# Mutating a nanobody against a hemolysin-related CBS-domain protein

The starting design is a nanobody that lays its CDR3 loop along a strand of its target, a hemolysin-related, CBS-domain-containing protein from Pseudomonadota (the sequence may be just one domain). All structures and binding outcomes here are computed, and none has been measured.

Target sequence: MNTGDIQGLVTVEDILEEIVGDFTTSMSPTLAEEVTPLNDGTVIIDGSANVREINKAFNWHLPEDEARTVNGIILEALEEIPVPGTRVRIEQYDIDILDVQDNMIKQVKVMPVKSLRESVAE

Starting nanobody: QVQLQESGGGLVQAGGSLRLSCTTSGRTDSLQQMSWFRQAPGEEREFVGAIIIGTGRTYYADSVKGRFTISRDNAKNTFYLQMNSLKTEDTAVYYCAADDMIIIGPEGGDFAYWGQGTQVTVSS

The two are predicted to dock like this:
């Protein structure tokens, strides 16, 4: 892309979307700092990341009920503080707990679980 | 690989008690959840209860709360289902199931490892 062609229309958000890639092009600057997509389809995510924004950026369907953060939805599901190394499946997402500090989940790795029957609608 | 073997099933009168055992073997150090299920003839398999191995927290179906208790032998490799105040509707084949992950959801049917089952029959 030639920067001269879009100089008058480019916003900070447009530049950040280009840096993070196609499936994350709607990602806010704050969220972009909280996620690290990996080559195998997994994503490392800070516990403070907003679930609604995660779902929007990755086209995921993590629960958006009471809790608003990744830490919150996992603690609601477990009803206790996990230890690092805990693995949990919530909906169709496998979640590895990577770091816990001060009774809060600080970092996780999330892998969407693909059905053996292939996802055909979404 | 993990192998599960249930034992302790049998015939018991209503109001009685029975303790089931689930012995685990193989590569068991990665297990994070053990669950009990049951299936009566002509019925779908039904969740009974679970224990989260790392924390020891237990969960139970409403139909058995207060009557059934799940525990683990500190020598490892064996989990128990203590069933008290048994009713005829508790008659079923009981299965233990285990997974390397904690499985959240009311169905709980996608466990990696299953035992072969043990029959519990409650007579009136």
């Amino acid at each position: 892309m030639n920067t001269g062609d879009i100089q008058g229309l480019v916003t900070v958000e447009d530049i950040l979307e280009e840096i993070v890639g196609d499936f994350t092009t709607s990602m806010s600057p704050t969220l972009a700092e909280e996620v690290t997509p990996l080559n195998d389809g997994t994503v490392i995510i800070d516990g403070s990341a907003n679930v609604r924004e995660i779902n929007k950026a990755f086209n995921w369907h993590l629960p958006e009920d009471e809790a608003r953060t990744v830490n919150g939805i996992i603690l609601e599901a477990l009803e206790e503080i996990p230890v690092p190394g805990t693995r949990v499946r919530i909906e169709q997402y496998d979640i590895d707990i990577l770091d816990v500090q001060d009774n809060m989940i600080k970092q996780v790795k999330v892998m969407p679980v693909k059905s053996l029957r292939e996802s055909v609608a979404e | 690989q993990v192998q599960l073997q249930e034992s302790g099933g049998g015939l018991v009168q209503a109001g009685g008690s029975l303790r089931l055992s689930c012995t685990t073997s193989g590569r068991t150090d990665s297990l994070q959840q053990m669950s009990w299920f049951r299936q009566a003839p002509g019925e779908e398999r039904e969740f009974v209860g679970a224990i989260i191995i790392g924390t020891g927290r237990t969960y139970y179906a409403d139909s058995v709360k207060g009557r059934f208790t799940i525990s683990r032998d500190n020598a490892k490799n064996t989990f128990y289902l203590q069933m008290n105040s048994l009713k005829t509707e508790d008659t079923a084949v009981y299965y233990c199931a285990a997974d390397d992950m904690i499985i959240i959801g009311p169905e709980g049917g996608d466990f990696a490892y299953w035992g072969q089952g043990t029959q519990v029959t409650v007579s009136s």

Numbering runs sequentially along each chain, with no antibody scheme. In CDR3, Ile102 makes backbone hydrogen bonds with target Arg87 and Arg89, and Ile104 pairs likewise with target Arg89. Between them, the two side chains cover target Ala77, Leu78 and Val88, while Met101 lies against target Arg87, Val88, Arg89 and Asp94.

From CDR1, Gln32 hydrogen-bonds to the backbone of target Arg87. In CDR2, Thr55 hydrogen-bonds to target Glu80, Arg57 forms a salt bridge with target Glu79, and Tyr59 bonds to the backbone of target Leu78.

Each trial is built on and compared with the reference, meaning the best design so far.

## Trial 1: Position 101

With aspartate in place of Met101, computed binding goes down sharply. Methionine lies across target Arg87, Val88, Arg89 and Asp94, whereas the variant cannot be placed reliably. A short carboxylate probably gives up that packing and may be repelled by target Asp94, despite the arginines nearby.

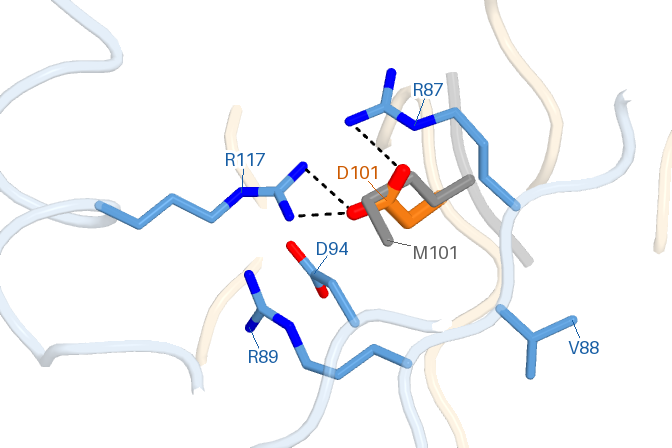
Aspartate in place of Met101 near target Arg87, Val88, Arg89 and Asp94, with the old side chain gray, the new one orange and target residues blue. Throughout, dashed lines are the polar contacts of just the one model drawn; some don't hold up in repeat predictions, and the text doesn't count them.

## Trial 2: Positions 102 and 104

Valine in place of Ile102, together with glutamate in place of Ile104, is predicted to destabilize the complex. The isoleucines cover target Ala77, Leu78 and Val88, and no dependable pose emerges for their replacements. Shrinking one and charging the other plausibly suits this nonpolar patch poorly, but the effects cannot be separated.

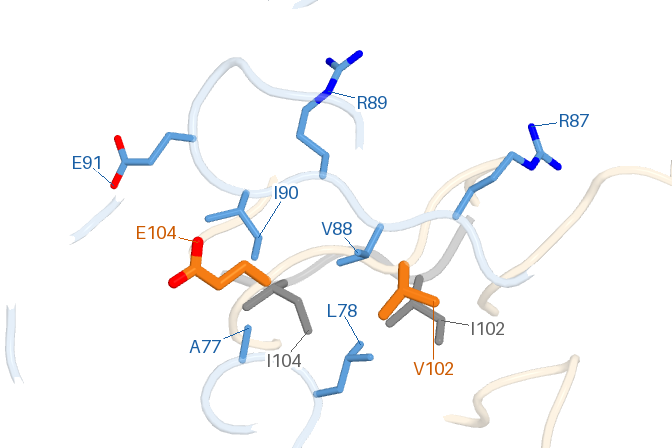
Valine in place of Ile102 and glutamate in place of Ile104, near target Ala77, Leu78 and Val88.

## Trial 3: Position 102

The design with aspartate in place of Ile102 is predicted to bind far worse. Its placement is too uncertain to read contacts from. Isoleucine rests on target Leu78 and Val88, where a carboxylate would presumably shed water with little compensation.

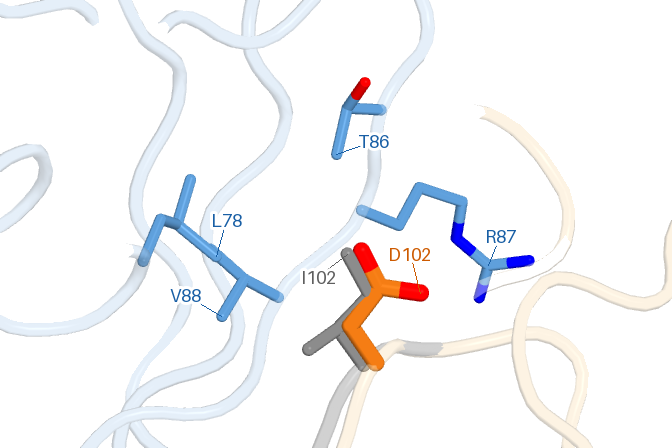
Aspartate in place of Ile102, laid onto the reference pose beside target Leu78, Arg87 and Val88.

## Trial 4: Position 55

Serine in place of Thr55 sends computed binding up, and this design becomes the reference. Threonine both packs against and hydrogen-bonds to target Glu80, while serine only grazes it. Binder Met101 also loses contact with target Val88, so the contacts do not explain the gain.

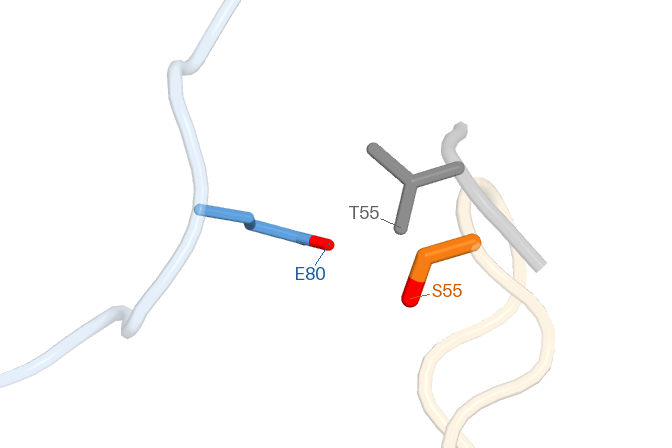
Serine in place of Thr55, beside target Glu80.

## Trial 5: Position 52

Asparagine in place of Ile52 is predicted to stabilize the complex. Isoleucine hardly reaches target Glu80, but asparagine hydrogen-bonds to it, and binder Ile104 gains packing against target Leu78 and Arg89. An amide donor is likely a better neighbor for a carboxylate than a hydrocarbon is. The reference now carries Asn52 and Ser55.

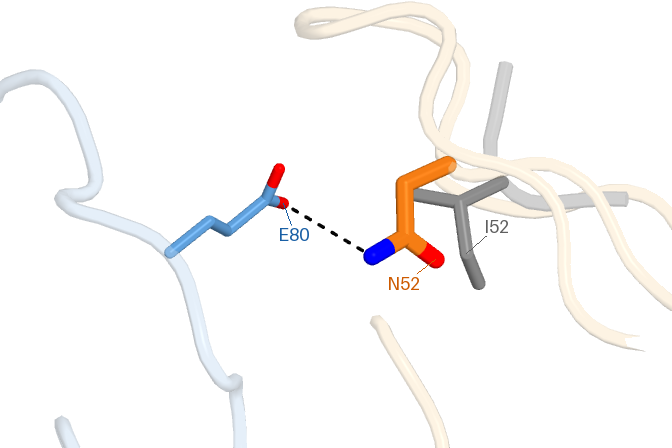
Asparagine in place of Ile52, beside target Glu80.

## Trial 6: Position 104

With tyrosine in place of Ile104, computed binding goes down. Tyrosine keeps the backbone pairing and touches target Ala77 and Ile90, but loses isoleucine's packing against target Leu78, Val88 and Arg89. Binder Arg57 and Tyr59 also lose their bonds to the target backbone. The flat ring seems to fit this patch less well than a branched chain.

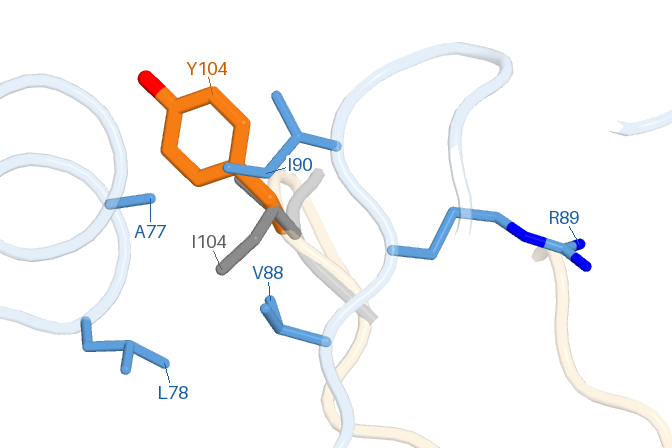
Tyrosine in place of Ile104, among target Ala77, Leu78, Val88, Arg89 and Ile90.

## Trial 7: Position 110

Proline in place of Asp110 is predicted to destabilize the complex severely. In the reference, this CDR3 aspartate forms salt bridges with target Arg89 and Arg117; the variant has no trustworthy pose. Beyond removing a charge, proline restricts the backbone and lacks an amide hydrogen, so it may distort the loop.

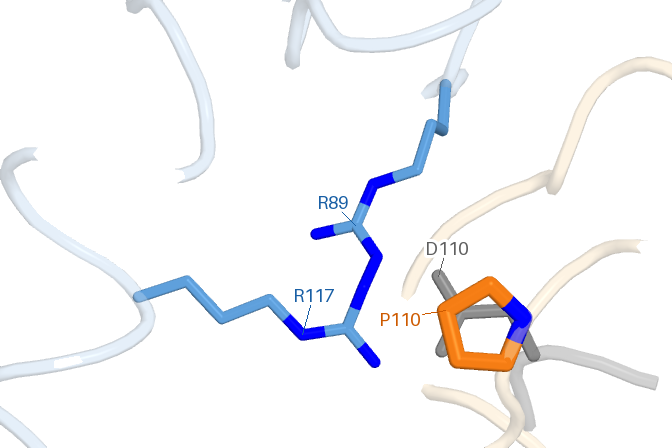
Proline in place of Asp110, laid onto the reference pose near target Arg89 and Arg117.

## Trial 8: Position 57

Lysine in place of Arg57 gives a design predicted to bind worse. Lysine retains the salt bridge and packing with target Glu79 but drops the hydrogen bond to its backbone, and binder Ile104 slips off target Leu78 and Arg89. Charge alone appears insufficient: arginine's broad guanidinium can engage a carboxylate and a backbone carbonyl together.

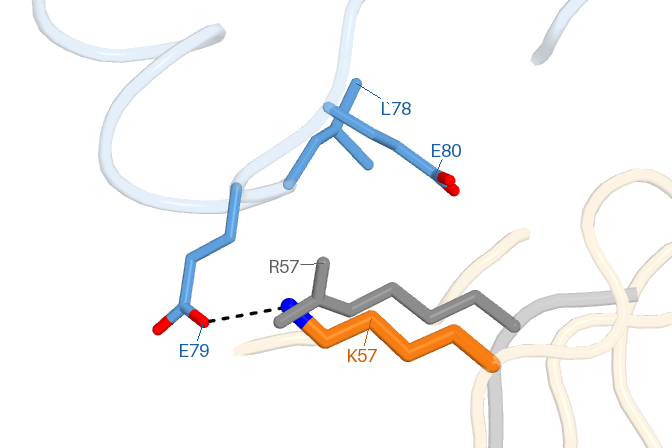
Lysine in place of Arg57, near target Leu78, Glu79 and Glu80.

## Trial 9: Position 110

Serine in place of Asp110 leaves computed binding about level, and the reference keeps aspartate. The salt bridges to target Arg89 and Arg117 vanish, as does binder Tyr59's bond to target Leu78. Those bridges apparently add little, which points to backbone geometry as proline's problem in trial 7.

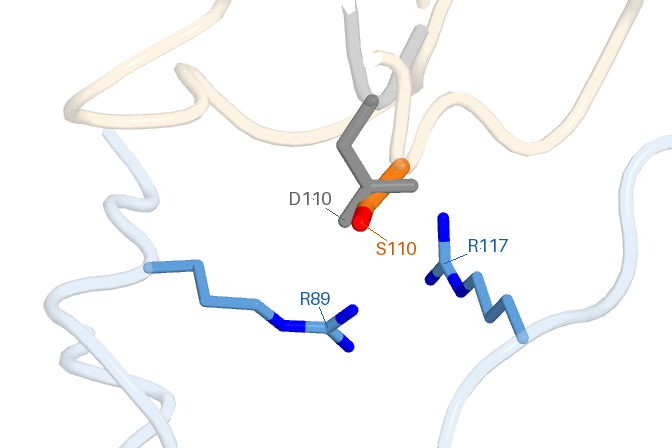
Serine in place of Asp110, near target Arg89 and Arg117.

## Trial 10: Positions 32 and 104

With tyrosine in place of both Gln32 and Ile104, computed binding goes down steeply. No reliable pose shows the new contacts. The mutation at 104 does less harm alone, so the one at 32 probably adds to the damage, perhaps by removing glutamine's hydrogen bonds to the backbone of target Gly85 and Arg87.

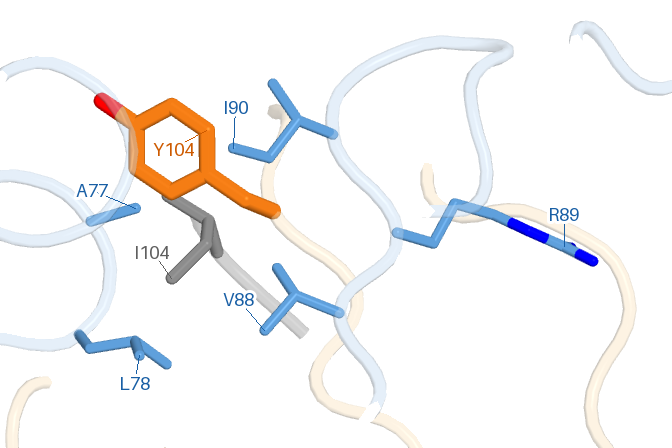
Tyrosine in place of Ile104, beside target Ala77, Leu78, Val88 and Ile90.

## Trial 11: Positions 100 and 102

Glutamate in place of Asp100, combined with phenylalanine in place of Ile102, is predicted to destabilize the complex greatly. Binder Asp100 only brushes target Arg87, while Ile102 pairs with the target strand and rests on target Leu78. That makes the ring the likelier cause, though the pose is uncertain and this trial isolates neither mutation.

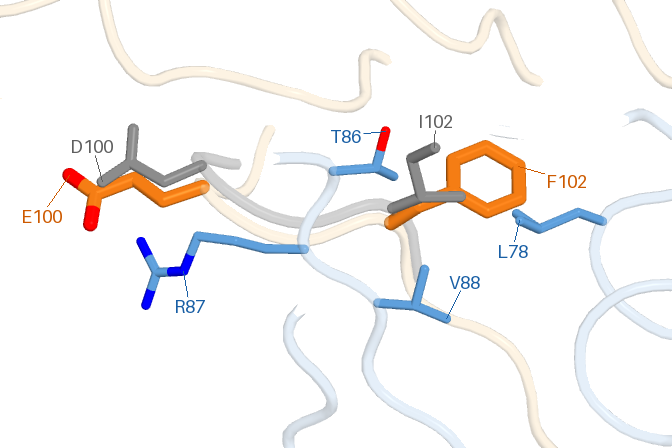
Glutamate in place of Asp100 and phenylalanine in place of Ile102, near target Leu78, Arg87 and Val88.

## Trial 12: Position 101

With leucine in place of Met101, the design is predicted to bind about as well, and methionine stays. Leucine still touches target Arg87 but trades target Asp94 for Arg89. Binder Ser30, Arg57 and Asp100 gain hydrogen bonds, while binder Ile103 and Ile104 lose packing against target Arg89. These shifts may simply cancel.

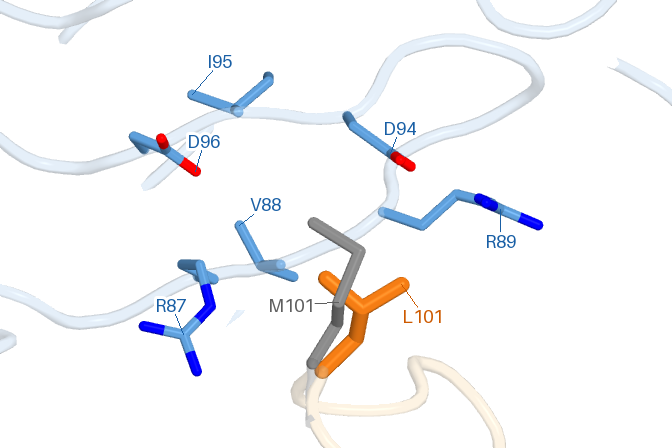
Leucine in place of Met101, near target Arg87, Arg89 and Asp94.

## Trial 13: Position 102

Methionine in place of Ile102 brings computed binding down. It preserves this position's backbone pairing and contact with target Leu78, and even adds target Val88. However, binder Ile103 and Ile104 lose their packing against target Arg89, and Ile104 its backbone bond there. Isoleucine's branching near the backbone favors an extended strand and may help hold these neighbors in position.

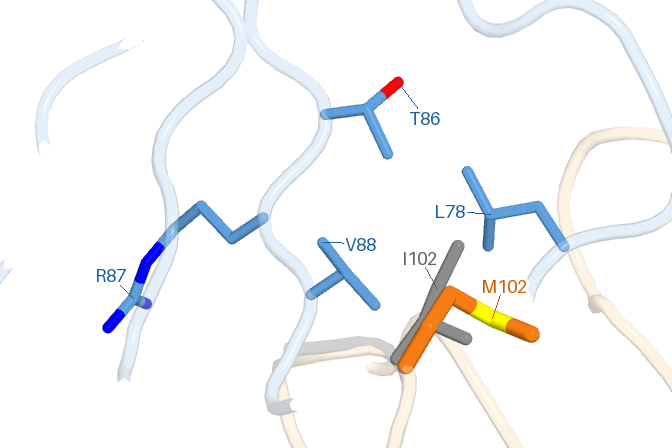
Methionine in place of Ile102, beside target Leu78, Arg87 and Val88.

## Trial 14: Position 59

Glycine in place of Tyr59 yields a design predicted to bind much worse. The hydrogen bond to target Leu78 disappears, binder Arg57 loses its backbone bond to target Glu79, and binder Ile104 loses some packing. Tyr59's bond also goes in trial 9 without evident cost, so the ring's bulk or its support of CDR2 probably matters more.

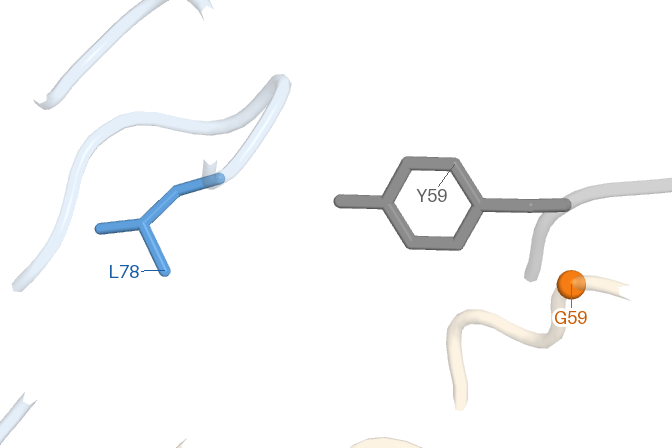
Glycine in place of Tyr59, beside target Leu78.

## Trial 15: Position 102

With phenylalanine in place of Ile102 as the only mutation, computed binding goes far down. The variant finds no convincing pose, plausibly because the ring is too bulky to sit against target Leu78 while the backbones pair. This mutation alone could account for the loss in trial 11.

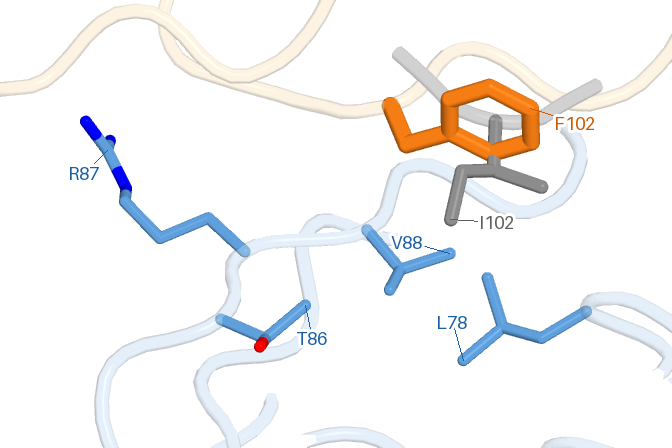
Phenylalanine in place of Ile102, near target Leu78, Thr86, Arg87 and Val88.

## Trial 16: Position 57

Asparagine in place of Arg57 is predicted to destabilize the complex. It hydrogen-bonds to target Glu80 but gives up arginine's salt bridge, packing and backbone bond with target Glu79. Binder Ile104 also loses target Leu78. A short, neutral amide seemingly cannot replace arginine's reach and charge.

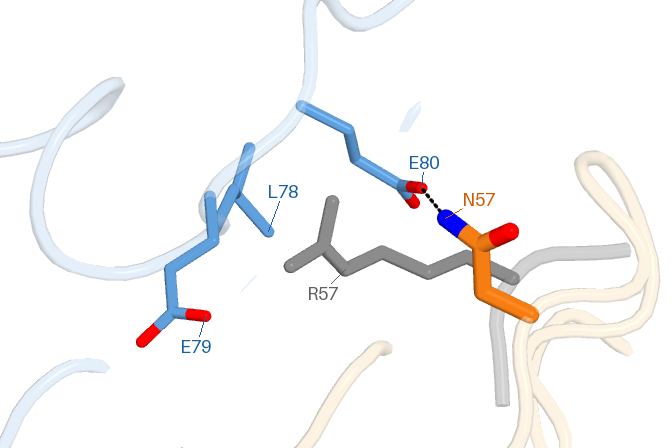
Asparagine in place of Arg57, near target Leu78, Glu79 and Glu80.

## Trial 17: Positions 34 and 101

With valine in place of Met34 and tyrosine in place of Met101, the design is predicted to bind better, and both mutations enter the reference. Position 34 has no lasting target contact before or after. Tyrosine keeps target Arg87 and Asp94 and adds Val88, while the backbones of binder Ser30 and Asp100 gain bonds to target Arg87. Binder Arg57 shifts its backbone bond from target Glu79 to Leu78, which binder Tyr59 releases. A ring lying against an arginine is a plausible benefit, but valine could help indirectly, so neither gets sole credit.

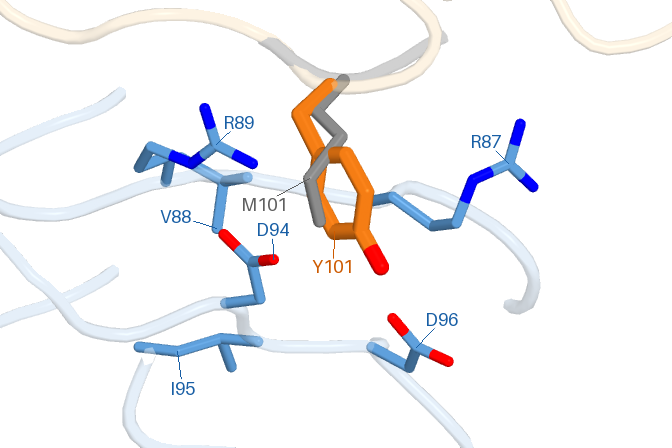
Tyrosine in place of Met101, near target Arg87, Val88 and Asp94.

## Trial 18: Positions 32 and 110

Glycine in place of both Gln32 and Asp110 drives computed binding down heavily. Position 32 loses its hold on target Gly85, Thr86 and Arg87, and binder Asn52 loses its bond to target Glu80. Binder Gly110 gains a backbone bond to target Arg89, which the aspartate scarcely touches in this reference. Given the tolerance for serine at 110, losing glutamine is the likelier cause, although glycine could also loosen CDR3.

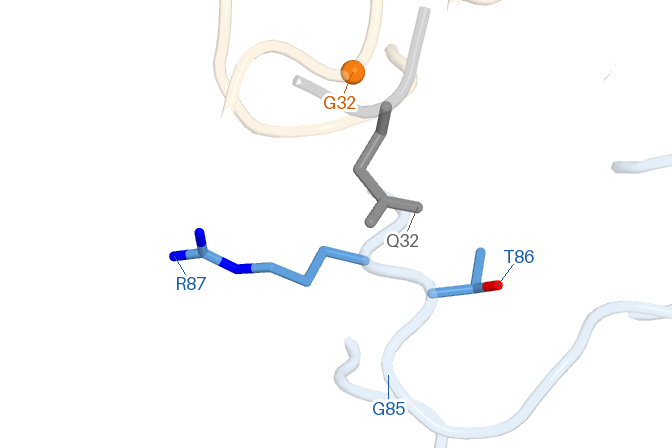
Glycine in place of Gln32, beside target Gly85, Thr86 and Arg87.

## The resulting design and what this target wants

The best design comes from trial 17 and carries Val34, Asn52, Ser55 and Tyr101. It is predicted to bind far better than the start, with moderate confidence in the modelled interface.

Final sequence: QVQLQESGGGLVQAGGSLRLSCTTSGRTDSLQQVSWFRQAPGEEREFVGAINIGSGRTYYADSVKGRFTISRDNAKNTFYLQMNSLKTEDTAVYYCAADDYIIIGPEGGDFAYWGQGTQVTVSS

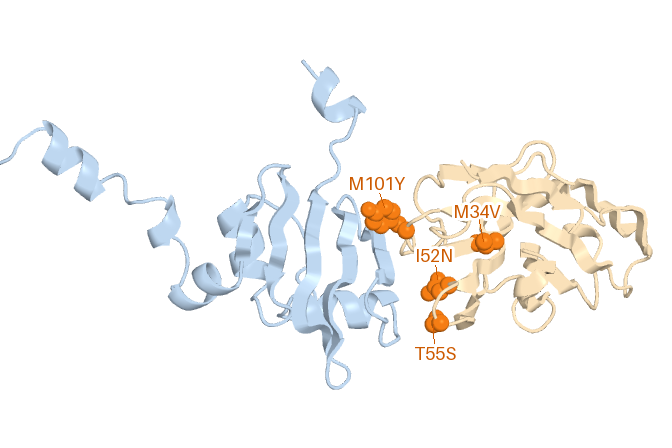
The whole final complex, with the target pale blue, the binder pale orange and side chains that differ from the start as orange spheres.

The predictions favor a CDR3 that pairs backbone to backbone with target Arg87 and Arg89 while covering the nonpolar patch of target Ala77, Leu78, Val88 and Ile90. Isoleucine fares best among the residues tried at binder positions 102 and 104. Position 101 accepts sizable uncharged side chains: methionine, leucine or tyrosine, the last tested only alongside Val34.

Around that core, the predictions favor polar partners for the target's acidic Glu79 and Glu80: arginine at binder position 57, asparagine at 52 and serine at 55. They also support keeping binder Tyr59 and probably Gln32, which is mutated only in combination.

The changes to avoid, by these predictions, are aspartate at binder positions 101 or 102, aromatic rings at 102 or 104, methionine at 102, glycine at 59 and proline at 110, where the charge itself appears dispensable.